Target, a TerB family tellurite resistance protein from a Bacteroidota bacterium: MEQKDYILREVEKIGVMLQYLLGKMMPAKSVEEKKDISEEINNELFENIGYDIRSLLKIQKKEFNEIFKYNKGFNLENIELLAELLYKISQKKLNNSKEILQKSLELYEFVNKAGKTFSFDREKQIDKIKNEL

Starting binder, a 70-residue minibinder: QSYFESLGVSVETQKKRVKRDYEFYIKRVKDEEDKKKFEELYEEFMKNPNAETNAKYFDFLFKLSKKYPQ

The two are predicted to dock like this:
């Protein structure tokens, strides 16, 4: 198996995990459901990328390039999915919601800078977050 | 469609992601019942992309990704 095939499988695995977690962010019906979803998010993130929400918040934006360079499963699409996930989590208005929203913004801006590509969706989201902070 | 806009992603972009994942994983699924279910969820999402069809699709795909890790 060639190195490129391994990288593609890591990228797909992380993307599917993030998409799964985003799907779990449907409105919770009970306090117990909210607790279970939060535990699952932290467990899956930690297991698959080595960071839970609290540790993600500690990463400074100047460290993003180095951190994501070492993790072969993080292409720009997966970084944007992580930003989408953090945004959705921030909308639950729990403790640390502003810090989580700020981190989501930093990831979206990183994708803009690193990708050097234009996305109407991403620009709208960035503006929306800036107005909410 | 309004669901995806609330996430900051277009339905078109999400359909591209879903299709790419489908084409990648369908080749690796060995179990015929798994194949039939995966095809069903894919088709349901593509015909009616919303929060429910999206979640059902990625719930199942996540299980497949663990069952067929290579």
């Amino acid at each position: 198996m060639e190195q490129k095939d391994y990288i593609l499988r890591e990228v797909e695995k992380i993307g599917v995990m993030l998409q799964y977690l985003l799907g779990k962010m449907m409105p919770a019906k009970s306090v117990e459901e909210k607790k279970d979803i939060s535990e699952e998010i932290n467990n899956e993130l930690f297991e698959n990328i080595g960071y839970d929400i609290r540790s993600l918040l500690k990463i400074q934006k100047k460290e993003f390039n180095e951190i994501f360079k070492y993790n072969k499963g993080f292409n720009l699409e997966n970084i944007e999915l992580l930003a989408e996930l953090l945004y959705k989590i921030s909308q639950k208005k729990l403790n640390n919601s502003k810090e989580i929203l700020q981190k989501s913004l930093e990831l979206y801006e990183f994708v803009n800078k690193a990708g050097k590509t234009f996305s109407f969706d991403r620009e709208k989201q960035i503006d929306k977050i800036k107005n909410e902070l | 469609q309004s669901y995806f806009e609330s996430l900051g992603v277009s339905v078109e972009t999400q359909k591209k992601r879903v299709k790419r994942d489908y084409e990648f994983y369908i080749k690796r699924v060995k179990d015929e019942e798994d194949k039939k279910k995966f095809e069903e969820l894919y088709e349901e999402f593509m015909k009616n992309p919303n929060a429910e069809t999206n979640a059902k699709y990625f719930d199942f795909l996540f299980k497949l990704s663990k069952k067929y890790p290579q």

The site is mostly helical. One target stretch presents Glu12, Val16, Met17, Gln19 and Tyr20, while Glu77, Glu84, Lys88 and Asp121 lie further along the chain. The binder meets it chiefly through its second and fourth helices. All structures and outcomes here are computed rather than measured, with binding effects predicted from modelled interfaces. Each variant is built on and compared with the best design so far, the incumbent.

The first variant combines Q14Y, D21M and Y25N in the binder's second helix. Gln14 hydrogen-bonds to target Gln19, Asp21 sits near the like charge of target Glu12, and Tyr25 lies against target Glu12 and Val16. The calculation is indifferent, and the starting design stays. Tyr14 keeps the hydrogen bond, Met21 covers target Gly15, Val16 and Gln19, and Asn25 bonds to Glu12 but leaves Val16. Gains and losses may cancel.

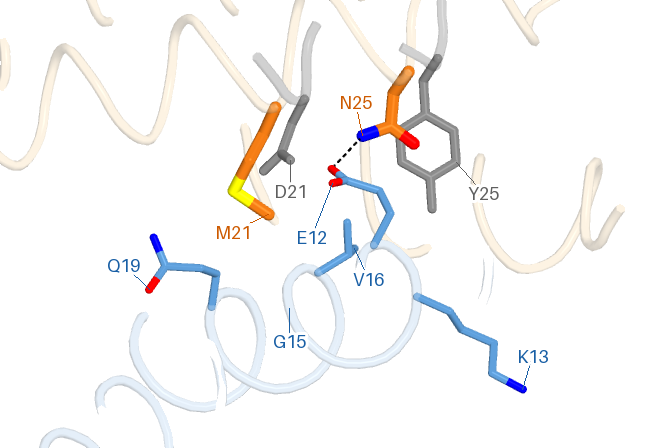
D21M and Y25N near target Glu12, Val16 and Gln19, with old side chains gray, new ones orange and target residues blue. Each close-up shows one of several predicted models, with close polar atoms joined by dashes; some don't hold up in repeat predictions, and the text doesn't count them.

F58I replaces a fourth-helix ring resting on target Gln19. It is disfavored. Ile58 reaches both Gln19 and Tyr20, but binder Asp59 loses Tyr20, so a branched side chain may fit this surface less well than a flat one.

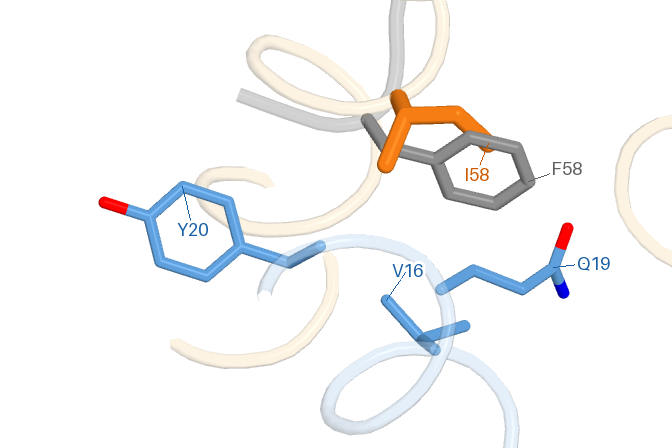
F58I with target Val16, Gln19 and Tyr20.

Y25F removes the hydroxyl from the ring lying on target Glu12 and Val16. The prediction hardly moves, and tyrosine stays. Phe25 makes the same contacts, suggesting the hydroxyl adds little.

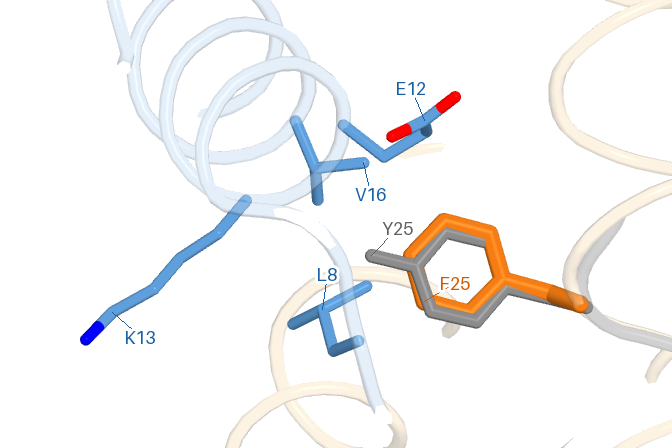
Y25F with target Glu12 and Val16.

F62L changes a fourth-helix residue that spans target Val16, Met17, Tyr20 and Glu44. The calculation strongly disfavors it. Leu62 holds Val16 and Tyr20 but loses the others, probably lacking the reach to fill this largely hydrophobic patch.

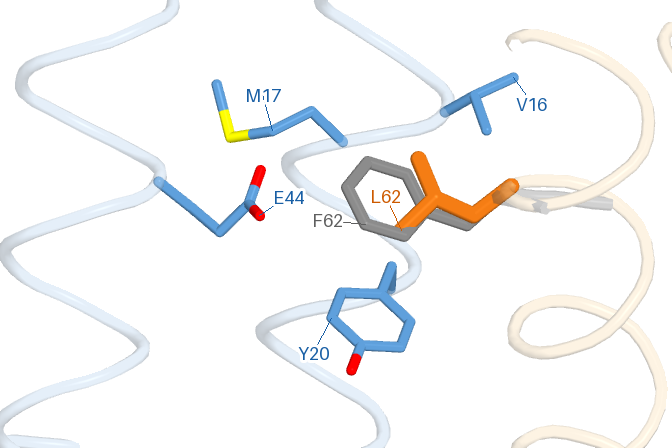
F62L with target Val16, Met17, Tyr20 and Glu44.

Next come D21N, Y25F and F58A, at the aspartate near target Glu12, the tyrosine on Glu12 and Val16, and the ring on Gln19. The set is strongly disfavored. Asn21 hydrogen-bonds to Glu12 and Gln19, Phe25 retains Val16, and Ala58 only grazes the target. Losing the ring at 58 is a plausible cause, though not isolated here.

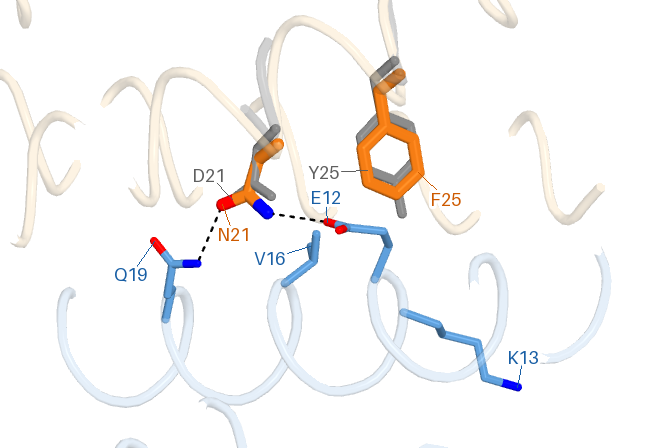
Y25F and D21N with target Glu12, Val16 and Gln19.

Q14N shortens the hydrogen-bond partner of target Gln19, while Q70W enlarges the binder's last residue, which brushes target Arg9. This pair is heavily disfavored. Asn14 appears too short to keep the bond, and Trp70 gains no real contact.

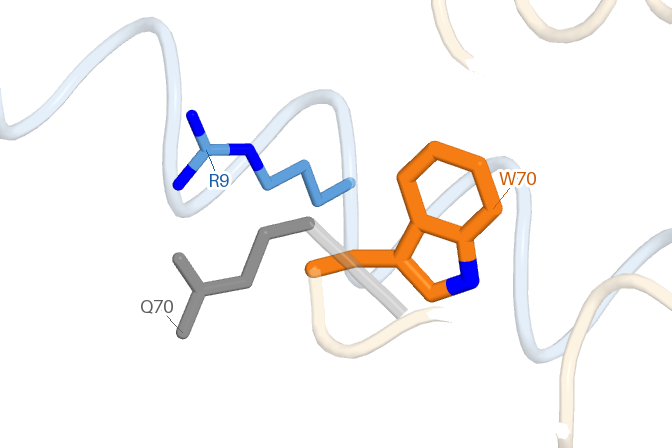
Q70W with target Arg9.

F24K replaces a second-helix ring lying on target Arg9 and Glu12, and V29I alters a loop residue with no stable target contact. The calculation favors the pair, which becomes the incumbent. Lys24 forms a salt bridge with Glu12, as does binder Arg28, while binder Arg20 gives up its own and Asp21 no longer crowds that carboxylate. Ile29 stays off the target, so better charge pairing is the likely explanation, although neither substitution is tested alone.

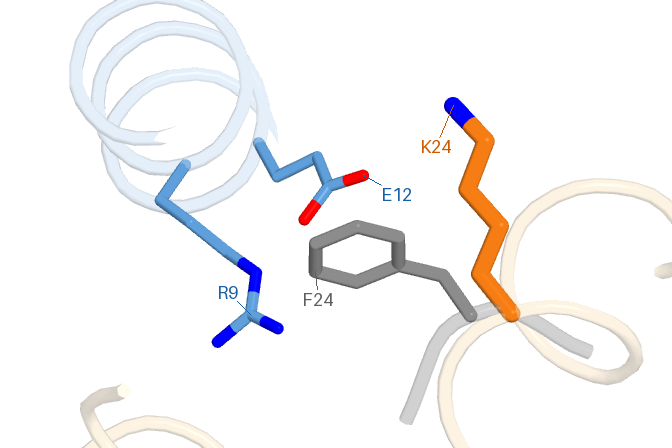
F24K with target Arg9 and Glu12.

Y25M follows, at a tyrosine now resting only on target Val16. It is favored and carried forward. Met25 has no persistent target contact, so the benefit looks indirect: binder Arg28 is no longer close to the like charge of target Arg9, and binder Gln70 settles on target Leu8. Binder Phe62 loses target Glu44, apparently a dispensable contact.

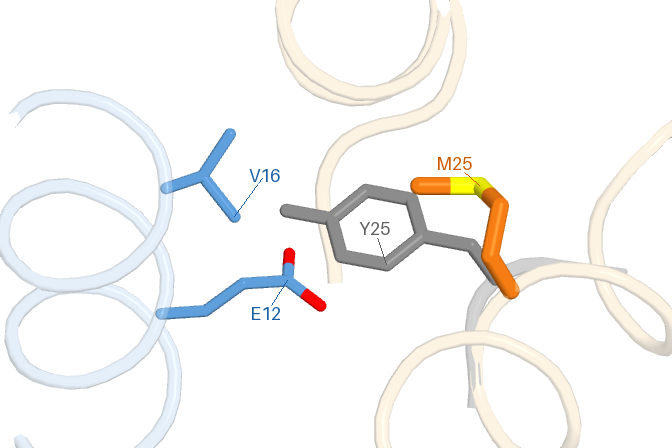
Y25M with target Glu12 and Val16.

R20L removes the binder's salt bridge to target Glu77, and A51L enlarges a fourth-helix residue against target Met26. Together they are strongly disfavored. Leu20 finds no partner and Leu51 still just packs against Met26, so an ion pair seems to be spent for little return.

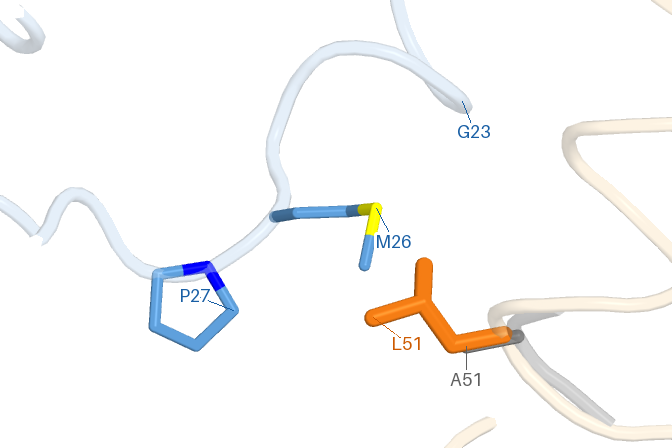
A51L with target Gly23, Met26 and Pro27.

Q14H puts an imidazole in place of the amide bonded to target Gln19. The calculation disfavors it. His14 scarcely reaches Gln19, and binder Thr13 loses its bond to target Asp121. Since Tyr14 kept the Gln19 bond and Asn14 did not, reach and geometry probably matter more than polarity alone.

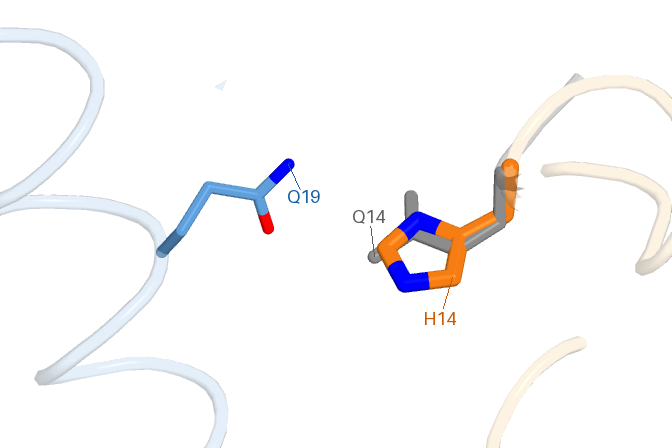
Q14H with target Gln19.

R28D reverses a charge paired with target Glu12, and F62N makes the residue on target Val16, Met17 and Tyr20 small and polar. The variant is strongly disfavored and yields no reliable bound arrangement. No contacts can be read, but either charge repulsion or lost hydrophobic burial could be responsible.

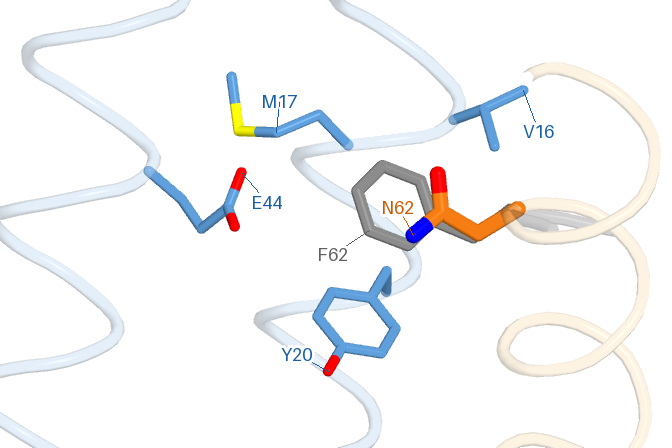
F62N laid onto the earlier design's pose, with target Val16, Met17, Tyr20 and Glu44.

T13H changes a second-helix threonine hydrogen-bonded to target Asp121. The calculation sees little difference, and threonine is kept. His13 makes only glancing contact, so this bond appears expendable.

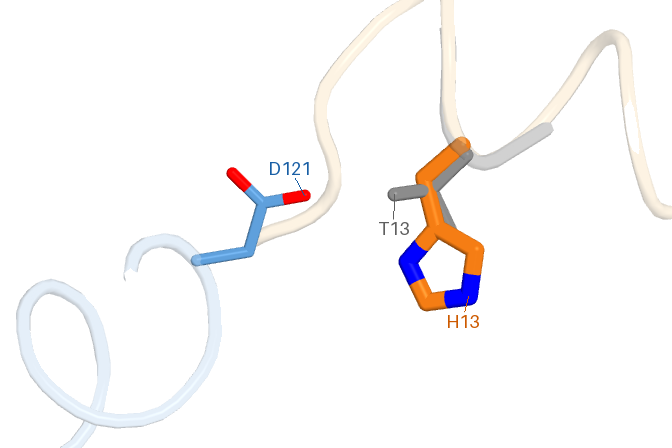
T13H with target Asp121.

L7S, D21Y and F62M arrive together. Leu7 in the binder's first helix leans on target Lys88, Asp21 now has no stable partner, and Phe62 covers target Val16, Met17 and Tyr20. The combination is favored, and all three enter the incumbent. Ser7 hydrogen-bonds to Lys88. Tyr21 bonds to the backbone of target Gly15 and lies across Gly15, Val16 and Gln19, plausibly using the room a glycine leaves. Met62, unlike leucine, preserves the Met17 contact. The credit cannot be divided among them.

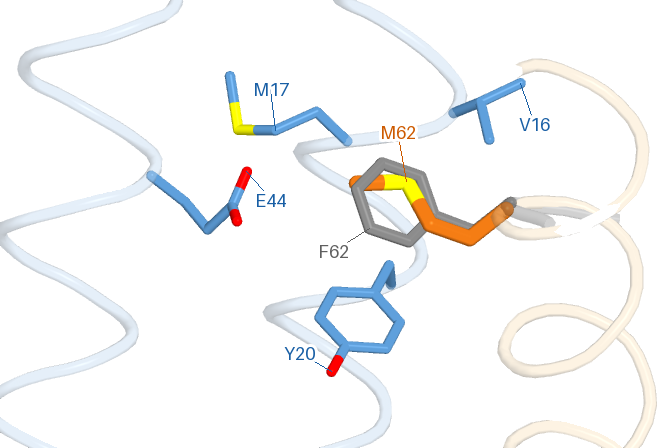
F62M with target Val16, Met17, Tyr20 and Glu44.

Y3N and E5R alter the first helix, where Tyr3 bonds to the backbone of target Leu22 and packs against Lys88, and Glu5 skims target Lys128. The calculation disfavors them. Asn3 falls out of contact and Arg5 only brushes target Asp121, so nothing seems to replace the tyrosine's anchorage.

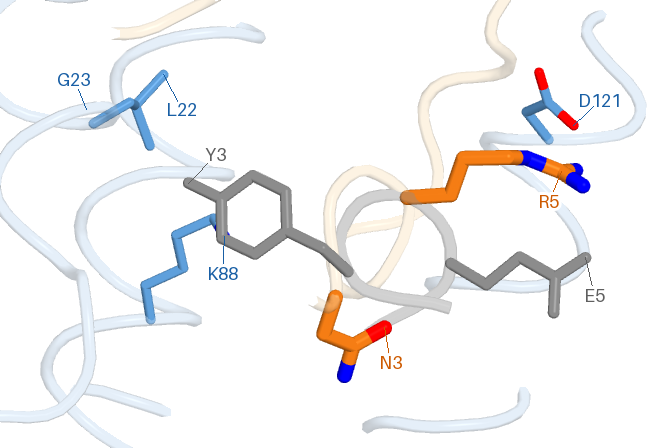
Y3N and E5R with target Leu22, Lys88 and Asp121.

S7M and R20H replace the binder's partners for target Lys88 and Glu77, respectively. This variant is disfavored. Met7 lies against target Leu22, while His20, shorter than arginine and mostly uncharged, holds nothing. The new packing apparently does not repay the lost polar interactions.

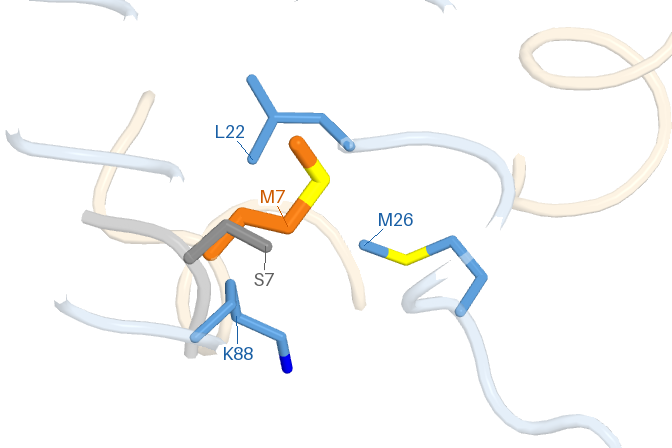
S7M with target Leu22, Met26 and Lys88.

S10K changes a loop serine that bonds to target Asp121 through both backbone and side chain, and F58M replaces the ring on target Gln19. The calculation comes down heavily against them. Met58 still meets Gln19, but Lys10 merely rests on Asp121, with no salt bridge. Binder Ser7, Thr13 and Arg17 also lose polar contacts, suggesting that the serine organizes its neighborhood.

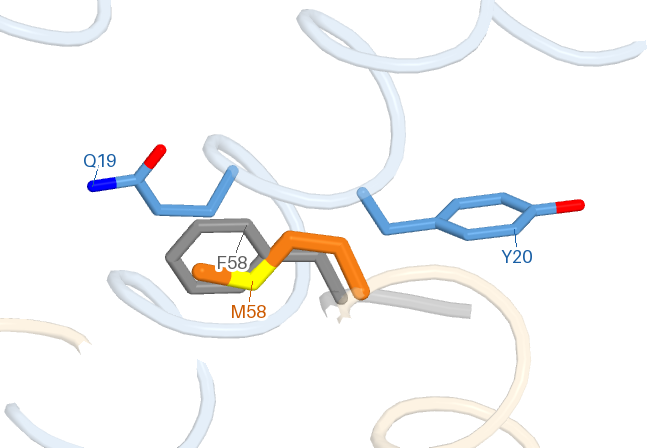
F58M with target Gln19 and Tyr20.

G8Q, Q14N and R17Y affect a loop glycine grazing target Asp121 and Gln125, the partner of target Gln19, and a second-helix arginine bridging target Glu77 and Glu84. They are strongly disfavored. The binder shifts: Gln8 has no stable contact, Asn14 again misses its bond, and Tyr17 lies on target Gln19 and Leu81. Binder Ser10 also releases Asp121. A neutral ring is probably a poor replacement for a cation between carboxylates.

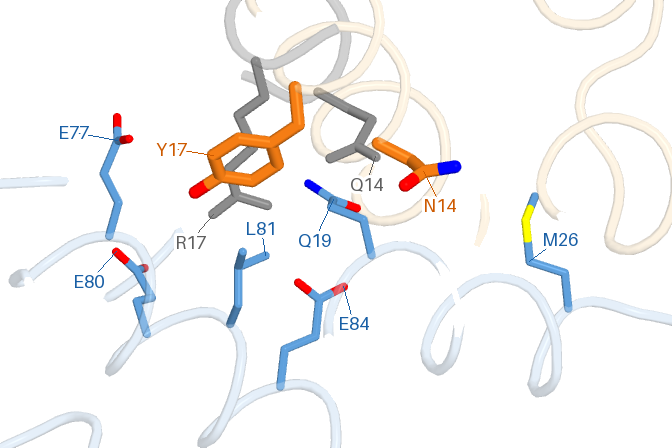
R17Y and Q14N with target Gln19, Glu77, Leu81 and Glu84.

T13R, F58N and D59I change the residues contacting target Asp121, Gln19 and Tyr20, respectively. The result is sharply disfavored. Arg13 pairs with target Glu80 but approaches the like charge of target Arg122. Asn58 bonds to the Gln19 backbone, Ile59 stays on Tyr20, and binder Gln14 loses its hydrogen bond. Repulsion and disturbance around Gln19 may both contribute.

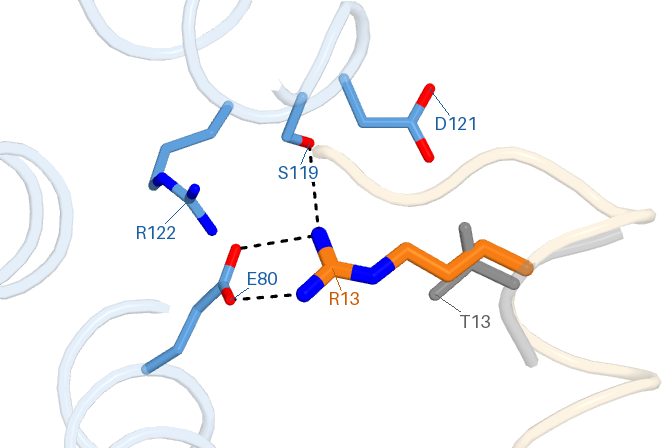
T13R with target Glu80, Asp121 and Arg122.

E5W and V9Y put large aromatics where Glu5 skims target Lys128 and loop residue Val9 skims target Glu84 and Asp121. The calculation disfavors the pair. Trp5 packs against target Leu22 and Lys88, while Tyr9 bonds to target Glu80 and touches Glu84, Tyr108 and Asp121. Binder Ser7 loses its bond to Lys88, but the contacts do not readily explain the result.

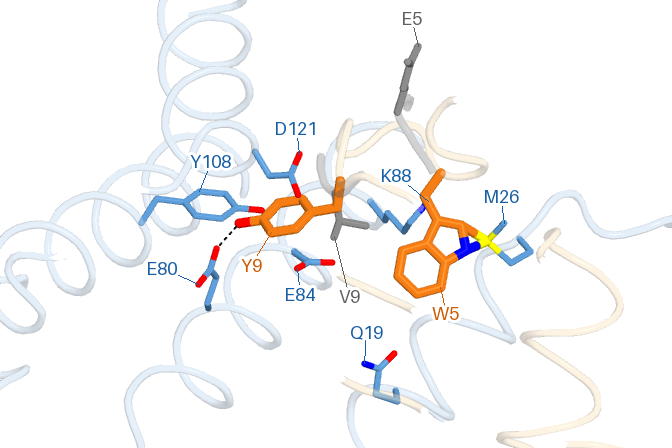
V9Y and E5W with target Glu80, Glu84, Lys88, Tyr108 and Asp121.

The best design overall carries L7S, D21Y, F24K, Y25M, V29I and F62M. The calculation strongly favors it over the start and models its interface confidently.

Final binder: QSYFESSGVSVETQKKRVKRYYEKMIKRIKDEEDKKKFEELYEEFMKNPNAETNAKYFDFLMKLSKKYPQ

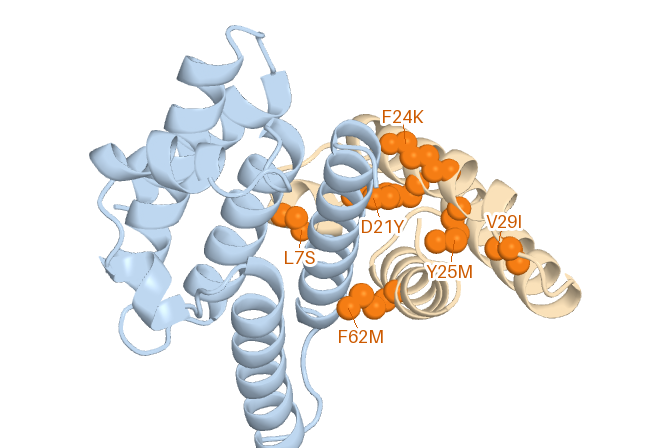
The final complex, with the target pale blue, the binder pale orange and side chains that differ from the start as orange spheres.

For this target, the predictions favor hydrophobic cover of Val16, Met17 and Tyr20 by a far-reaching side chain at binder position 62, phenylalanine or methionine. Around target Gln19, they favor phenylalanine at binder 58 and a hydrogen-bond partner of adequate length at 14, with tyrosine at 21 part of a favored combination. The target's acidic residues appear to want cations: binder Arg17 for Glu77 and Glu84, Arg20 for Glu77, and positive charge around 24 and 28 for Glu12. Binder Ser10 on target Asp121, and binder Tyr3 and Ser7 by target Lys88, look worth keeping, though the evidence for these and the arginines comes from combined substitutions. Position 25 is favored as methionine despite lacking steady contact.

The predictions argue against leucine at binder 62, histidine at 14 and isoleucine at 58, and more tentatively against removing the arginines or adding bulk at 5 and 9. Extra contacts alone do not ensure stronger predicted binding.